Nanobody design against a UPF0058 family protein from Natrialbaceae

The starting design was a 125-residue nanobody (VHH) that sat with its three CDR loops against a largely helical, acid-rich face of the target, a UPF0058 family protein from Natrialbaceae. All structures and outcomes here are model predictions, and none has been tested experimentally.

Target sequence (possibly one domain of the protein): MRKQELIHLHALAVELRKDVTEHETVPPDAFEEYDRYGIAPTSIHYNKPRHKESLLLLLDGICRTVGRPPTQDLPDGMR

Starting binder: QVQLQESGGGTVQPGGSLKLSCSAAPEVTSRTNAMGWFRQAPGQEREFVAGIRLRIGFTYYADSVKGRFTISRDNAMNAVYLQMNSVKAEDTAVYYCAAYRVPPPDDGNYEILYWGQGTQVTVSS

Predicted complex (target, then binder):
């Protein structure tokens, strides 16, 4: 996956977080690690591995909020 | 009581392989977001080797071991493993399992909450 595509997915996941948190009870620490990590989609100076790690932390928080199992990794070939 | 328990240390020839294991008590994984391995050779400071985030499985490696060592986890067993391949004399050290919180980017300070007792790895002809 190219860095630009990863950043677009990261931005989409931010919007998903907003929707989920408006409609669900959020576990108190669900997004703590994402927020502490401090890399947003607009943080374009960080490299692809940093954006990948940040996205995975965000998706984990979303899954914890909707009661889904933790995300292990993003699938290869996610296009 | 023992919070982290290492096993698998021993003597191995250069170019050989060895697998280290570390199991964690349940309370360890409720307070930390990563487990990993540090090592200390005689007369040296303890240095980071490899780590894995417990929930998302993201892995980290010191440059000196990239491509040779692989960290993995077994969530059902609260365990992590270090597969050491193509070992070198420089890999001789006491290897410590650790449970910690991954530092934010640009912060190199590991917050180690638990250490294992250590297991000796000796690379020798």
């Amino acid at each position: 996956m190219r860095k630009q595509e990863l950043i677009h997915l990261h931005a989409l996941a931010v919007e998903l977080r907003k929707d989920v948190t408006e409609h669900e009870t959020v576990p108190p620490d669900a997004f703590e690690e994402y927020d502490r990590y401090g890399i947003a989609p607009t943080s374009i100076h960080y490299n692809k591995p940093r954006h990948k790690e940040s996205l995975l932390l965000l998706l984990d928080g979303i899954c914890r909020t909707v009661g889904r199992p933790p995300t292990q990794d993003l699938p290869d070939g996610m296009r | 009581q023992v919070q982290l328990q290492e096993s698998g240390g021993g003597t191995v020839q250069p170019g050989g392989s060895l697998k280290l294991s570390c199991s964690a008590a349940p309370e360890v994984t409720s307070r930390t977001n990563a487990m990993g391995w540090f090592r200390q050779a005689p007369g040296q400071e303890r240095e980071f080797v490899a780590g894995i985030r417990l929930r998302i499985g993201f892995t980290y490696y010191a440059d000196s071991v990239k491509g040779r060592f692989t960290i993995s986890r077994d969530n059902a067993m609260n365990a992590v493993y270090l597969q050491m391949n193509s070992v070198k004399a420089e890999d001789t050290a006491v290897y410590y399992c650790a449970a910690y919180r991954v530092p934010p980017p640009d912060d190199g300070n590991y917050e180690i909450l638990y250490w294992g007792q250590g297991t000796q790895v000796t690379v020798s002809s």

Residues are numbered sequentially along each chain, without an antibody numbering scheme. In CDR1, the binder's Asn33 hydrogen-bonded to target Glu33. In CDR2, Arg53 formed salt bridges with target Glu33 and Glu53, and Arg55 with target Asp60. Ile56 lay against target Leu56 and Leu57, while Phe58 and Tyr60 met target Glu53. In CDR3, Arg101 paired with target Glu32 and Glu33, close to the positive charge of target Arg36, and the binder's residues 102 to 106 ran past that arginine toward target Tyr46 and Arg50. Each new design was built on the best so far, the incumbent, and compared with it.

Following Asn33Tyr/Tyr100Gly/Arg101Lys, the complex showed improved predicted binding. The larger Tyr33 packed against target Glu32 and Glu33 and hydrogen-bonded to the former. Lys101 kept only the salt bridge to target Glu32, and position 100 had no lasting contact before or after. Elsewhere, the binder's Glu111 gained a salt bridge to target Arg36, while Val102 lost its backbone hydrogen bond to that residue and Phe58 left target Lys52. The added aromatic surface and new charge pair may have helped, but no single substitution could be credited. All three were carried forward.

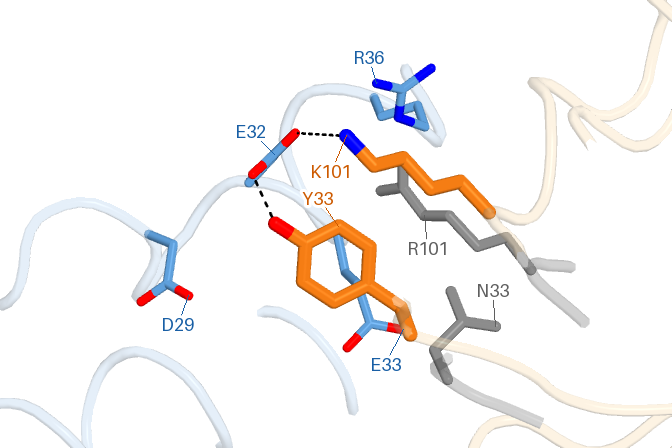
Arg101Lys and Asn33Tyr near target Asp29, Glu32, Glu33 and Arg36, with old side chains in gray, new ones in orange and target residues in blue. Each close-up shows one of several predicted models, with close polar atoms joined by dashes; only those that persist from model to model count as bonds in the text.

With Lys101Asp, the predicted result was a large loss of binding. Lysine had paired with target Glu32 and leaned on target Arg36 despite their like charges. Aspartate formed a salt bridge to the arginine but gave up both the glutamate and the packing. A short acid this near the target's acidic patch probably cost more than its new partner repaid. Lys101 stayed.

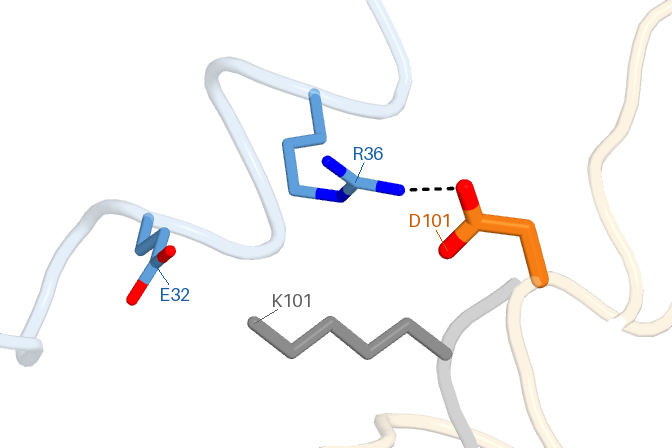
Lys101Asp beside target Glu32 and Arg36.

For Arg55Ile/Pro103Met/Asp106Gly, the computed call was much weaker binding than the incumbent's. The model could not place this design reliably, so its new contacts were unknown. Arg55 had paired with target Asp60 and packed along it and target Arg64, whereas the two CDR3 residues had contributed little or no contact. Losing that salt bridge was a plausible cause, although replacing a proline and adding a glycine could also have loosened CDR3. The set was dropped.

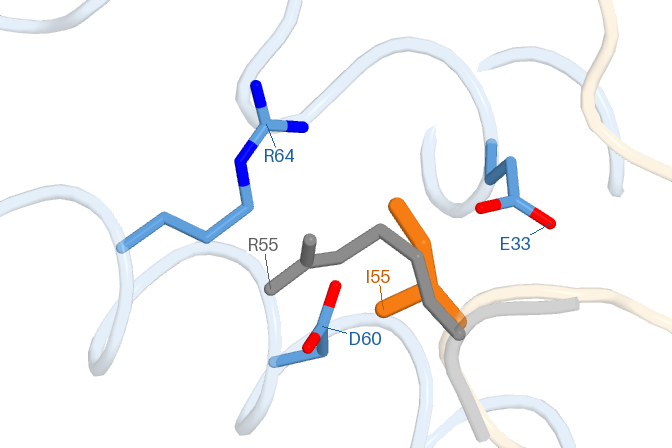
Arg55Ile near target Glu33, Asp60 and Arg64, with the variant superimposed on the earlier design's pose.

Per the model, binding after Asp106Gly alone stayed about level. The aspartate had only grazed target Arg50, and glycine made no persistent contact. This side chain appeared dispensable here, which pointed to the other substitutions, or the combination, as the source of the preceding loss. The incumbent was retained.

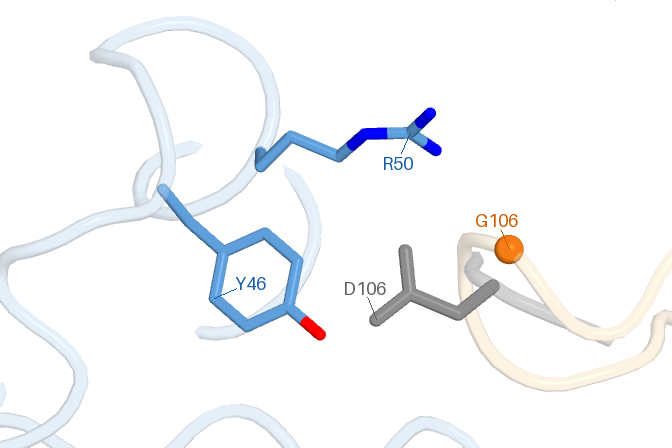
Asp106Gly near target Tyr46 and Arg50.

The Tyr33Arg/Tyr60Lys/Val102Thr variant was expected to bind far more weakly. No dependable pose emerged. Tyr33 had packed and hydrogen-bonded at target Glu32, and Tyr60 had done the same at target Glu53, while Val102 only brushed target Arg36. Positive charges might seem natural partners for those glutamates, but flexible chains may have been poor replacements for the flat rings. The effects could not be separated, and none of the substitutions was kept.

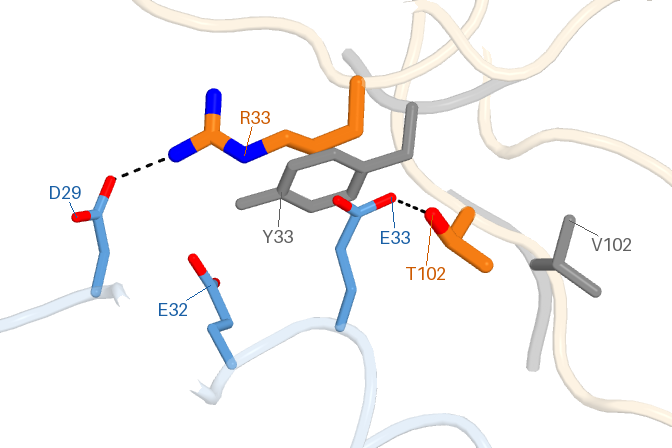
Tyr33Arg and Val102Thr, with target Asp29, Glu32 and Glu33.

After Val102Asp, the modelled complex showed improved binding. The valine's marginal contact with target Arg36 became a salt bridge, and the binder's Lys101 no longer sat close to that arginine's charge. Unlike the acid at position 101, this one engaged the arginine while leaving the lysine paired with target Glu32, which likely explains the difference. This design became the incumbent.

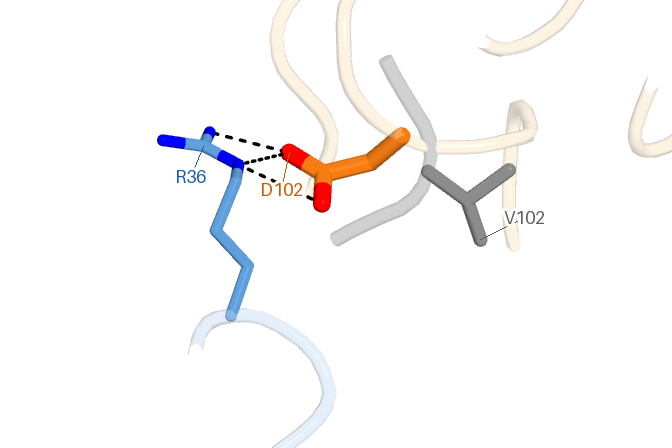
Val102Asp beside target Arg36.

Taking on Arg55Trp/Tyr60His brought a steep predicted loss of binding. The design had no reliable placement on the target. Tryptophan could not reproduce Arg55's salt bridge to target Asp60, and the shorter histidine may not have reached target Glu53, to which Tyr60 had hydrogen-bonded. Either could have been responsible, and both were discarded.

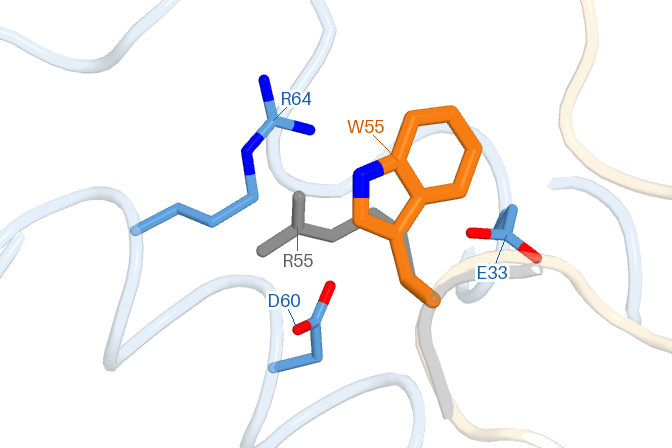
Arg55Trp near target Glu33, Asp60 and Arg64, with the variant overlaid on the earlier pose.

Arg53Tyr/Asp106Glu drew a prediction of greatly weakened binding. Its pose was too uncertain to read. In the incumbent, Arg53 bridged target Glu33 and Glu53 and rested on target Leu57, and Asp106 now formed a salt bridge with target Arg50. Glutamate preserved the charge at a position that had earlier tolerated glycine, so removing the arginine's charge was the likelier cause. The incumbent stood.

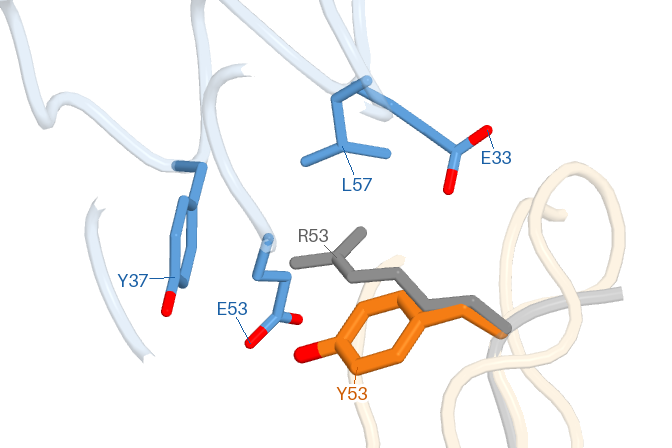
Arg53Tyr among target Glu33, Tyr37, Glu53 and Leu57, with the variant placed on the earlier pose.

According to the model, binding after Ile56Asp moved sharply downward. Isoleucine had packed against target Leu56, Leu57 and Asp60, and the variant found no convincing pose. Aspartate would put a charge against the leucines and next to another acid, probably losing hydrophobic contact and adding repulsion at once. Ile56 was retained.

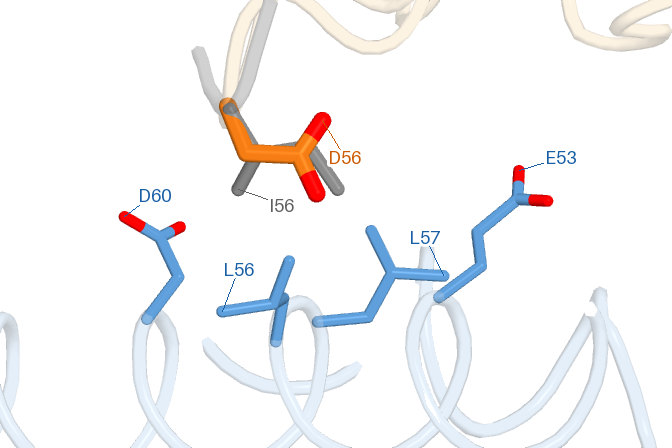
Ile56Asp near target Glu53, Leu56, Leu57 and Asp60, with the variant superimposed on the earlier pose.

Arg53Pro/Asp102Glu/Glu111Asp was expected to hold the target much less tightly. The model did not settle on a complex. The binder's Asp102 and Glu111 had both paired with target Arg36, and their replacements kept the charge but altered the reach. Proline removed Arg53's salt bridges to the target's glutamates and may also have distorted CDR2, making it the main suspect, though not an isolated one. Nothing was carried forward.

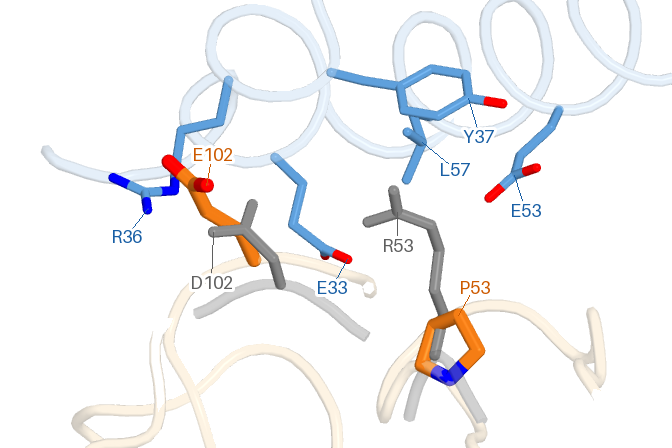
Arg53Pro and Asp102Glu with target Glu33, Arg36, Tyr37, Glu53 and Leu57, the variant overlaid on the earlier pose.

Following Arg53Met/Phe58Glu/Lys101Glu, predicted binding was severely impaired. Again no trustworthy pose was obtained. The design gave up the salt bridges of Arg53 and Lys101, as well as Phe58's packing on target Glu53 and Leu56. It also introduced acids where the old residues had faced target Glu53 and Glu32. Such a shift toward negative charge was probably ill suited to this surface, and the set was rejected.

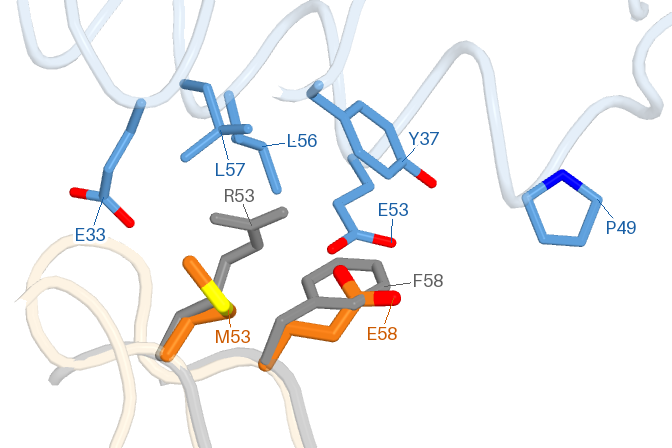
Arg53Met and Phe58Glu near target Glu33, Tyr37, Glu53, Leu56 and Leu57, with the variant placed on the earlier pose.

With Tyr33Arg/Asp102Gly/Asp107Ser, the modelled result was a major loss of binding. The nanobody adopted a different pose, in which Arg33 packed on target Leu56 and paired with target Asp60, rather than meeting target Glu32 and Glu33 as the tyrosine had. Gly102 lost the salt bridge to target Arg36, and Ser107 lost a faint contact with target Arg50. The new charge pair apparently did not make up for the original arrangement, and the incumbent remained.

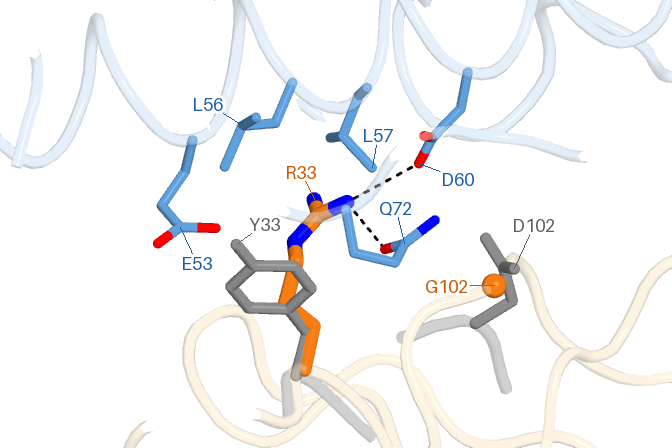
Tyr33Arg and Asp102Gly with target Glu53, Leu56, Leu57, Asp60 and Gln72, the old binder superimposed on the new pose.

For Arg53Leu alone, the computed call was far weaker binding. The design could not be positioned with confidence. Leucine might have preserved packing on target Leu57, but it could not pair with target Glu33 or Glu53. This isolated the importance of Arg53 and suggested a common cause for the losses in the designs carrying tyrosine, proline or methionine there. The arginine stayed.

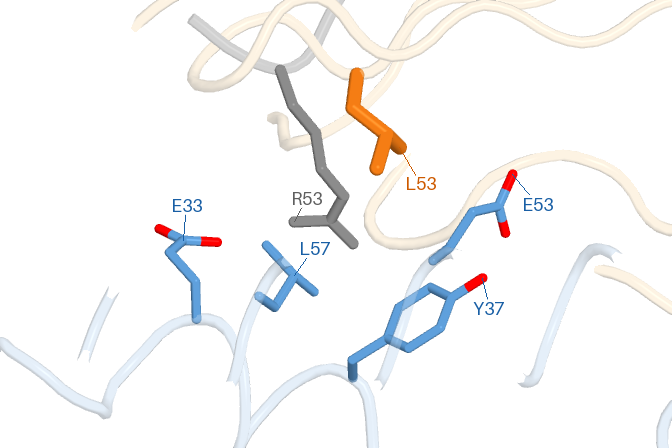
Arg53Leu among target Glu33, Tyr37, Glu53 and Leu57.

In the model, binding after Ala34Val/Phe58Thr moved upward. Neither alanine nor valine at position 34 made lasting contact with the target. Thr58 still packed on target Glu53 but lost the phenylalanine's contact with target Leu56. The contacts did not explain the gain, and neither substitution was tried alone. Both entered the incumbent.

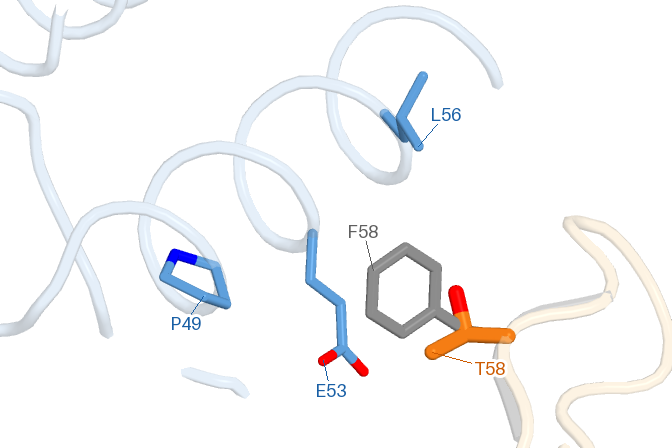
Phe58Thr near target Pro49, Glu53 and Leu56.

The Arg55Met variant was expected to bind much more weakly. Methionine only skimmed target Glu33, Asp60 and Arg64, losing the arginine's packing and its salt bridge to target Asp60. It also removed the like-charge approach to target Arg64, but that relief was evidently not enough. Together with the isoleucine and tryptophan designs, this suggested that the position needed its charge as well as its length. Arg55 was kept.

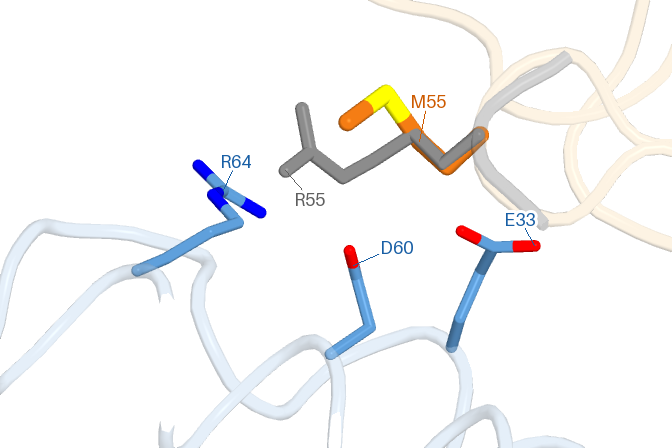
Arg55Met near target Glu33, Asp60 and Arg64.

Following Tyr33Trp, the complex showed impaired predicted binding. Tryptophan still packed on target Glu32 and Glu33 and also reached target Arg36, but the hydrogen bond to target Glu32 disappeared. The tyrosine's hydroxyl seemed to be worth more than a larger ring, and Tyr33 was retained.

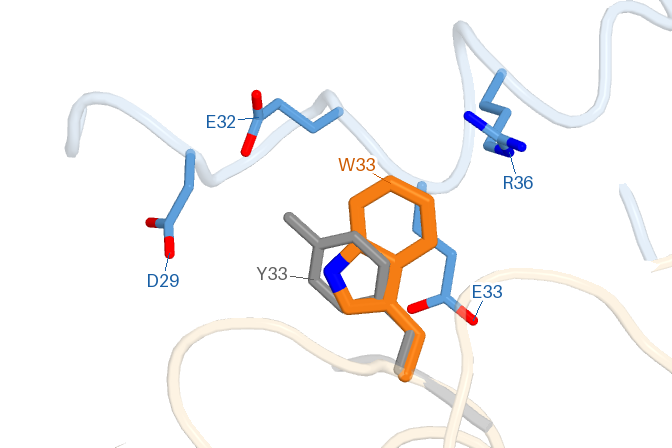
Tyr33Trp near target Asp29, Glu32, Glu33 and Arg36.

The best design overall carried Asn33Tyr/Ala34Val/Phe58Thr/Tyr100Gly/Arg101Lys/Val102Asp. It was predicted to bind far better than the start, with moderate confidence in the modelled interface.

Final binder: QVQLQESGGGTVQPGGSLKLSCSAAPEVTSRTYVMGWFRQAPGQEREFVAGIRLRIGTTYYADSVKGRFTISRDNAMNAVYLQMNSVKAEDTAVYYCAAGKDPPPDDGNYEILYWGQGTQVTVSS

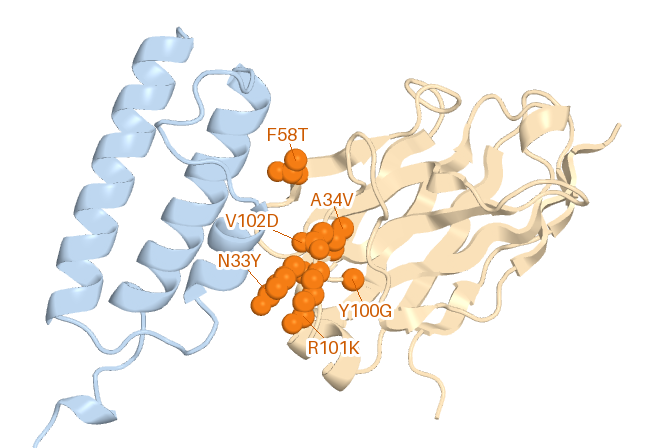
The whole final complex, with the target in pale blue, the binder in pale orange and the side chains that differ from the start as orange spheres.

The predictions favored a binder that matched this target's charges position by position. CDR2 needed Arg53 between target Glu33 and Glu53, Arg55 at target Asp60, and a hydrophobic Ile56 against target Leu56 and Leu57. In CDR3, the preferred arrangement was Lys101 facing target Glu32, with the acids Asp102 and Glu111 facing target Arg36. Tyr33 and Tyr60 supplied packing and hydrogen bonds at target Glu32 and Glu53 respectively, although Tyr60 was never changed alone. A small threonine sufficed at binder position 58 alongside Val34, and position 106 mattered little when tested alone. The predictions argued against uncharged residues at binder positions 53 and 55, acids at 56 and 101, and trading the hydrogen bond of Tyr33 for extra bulk.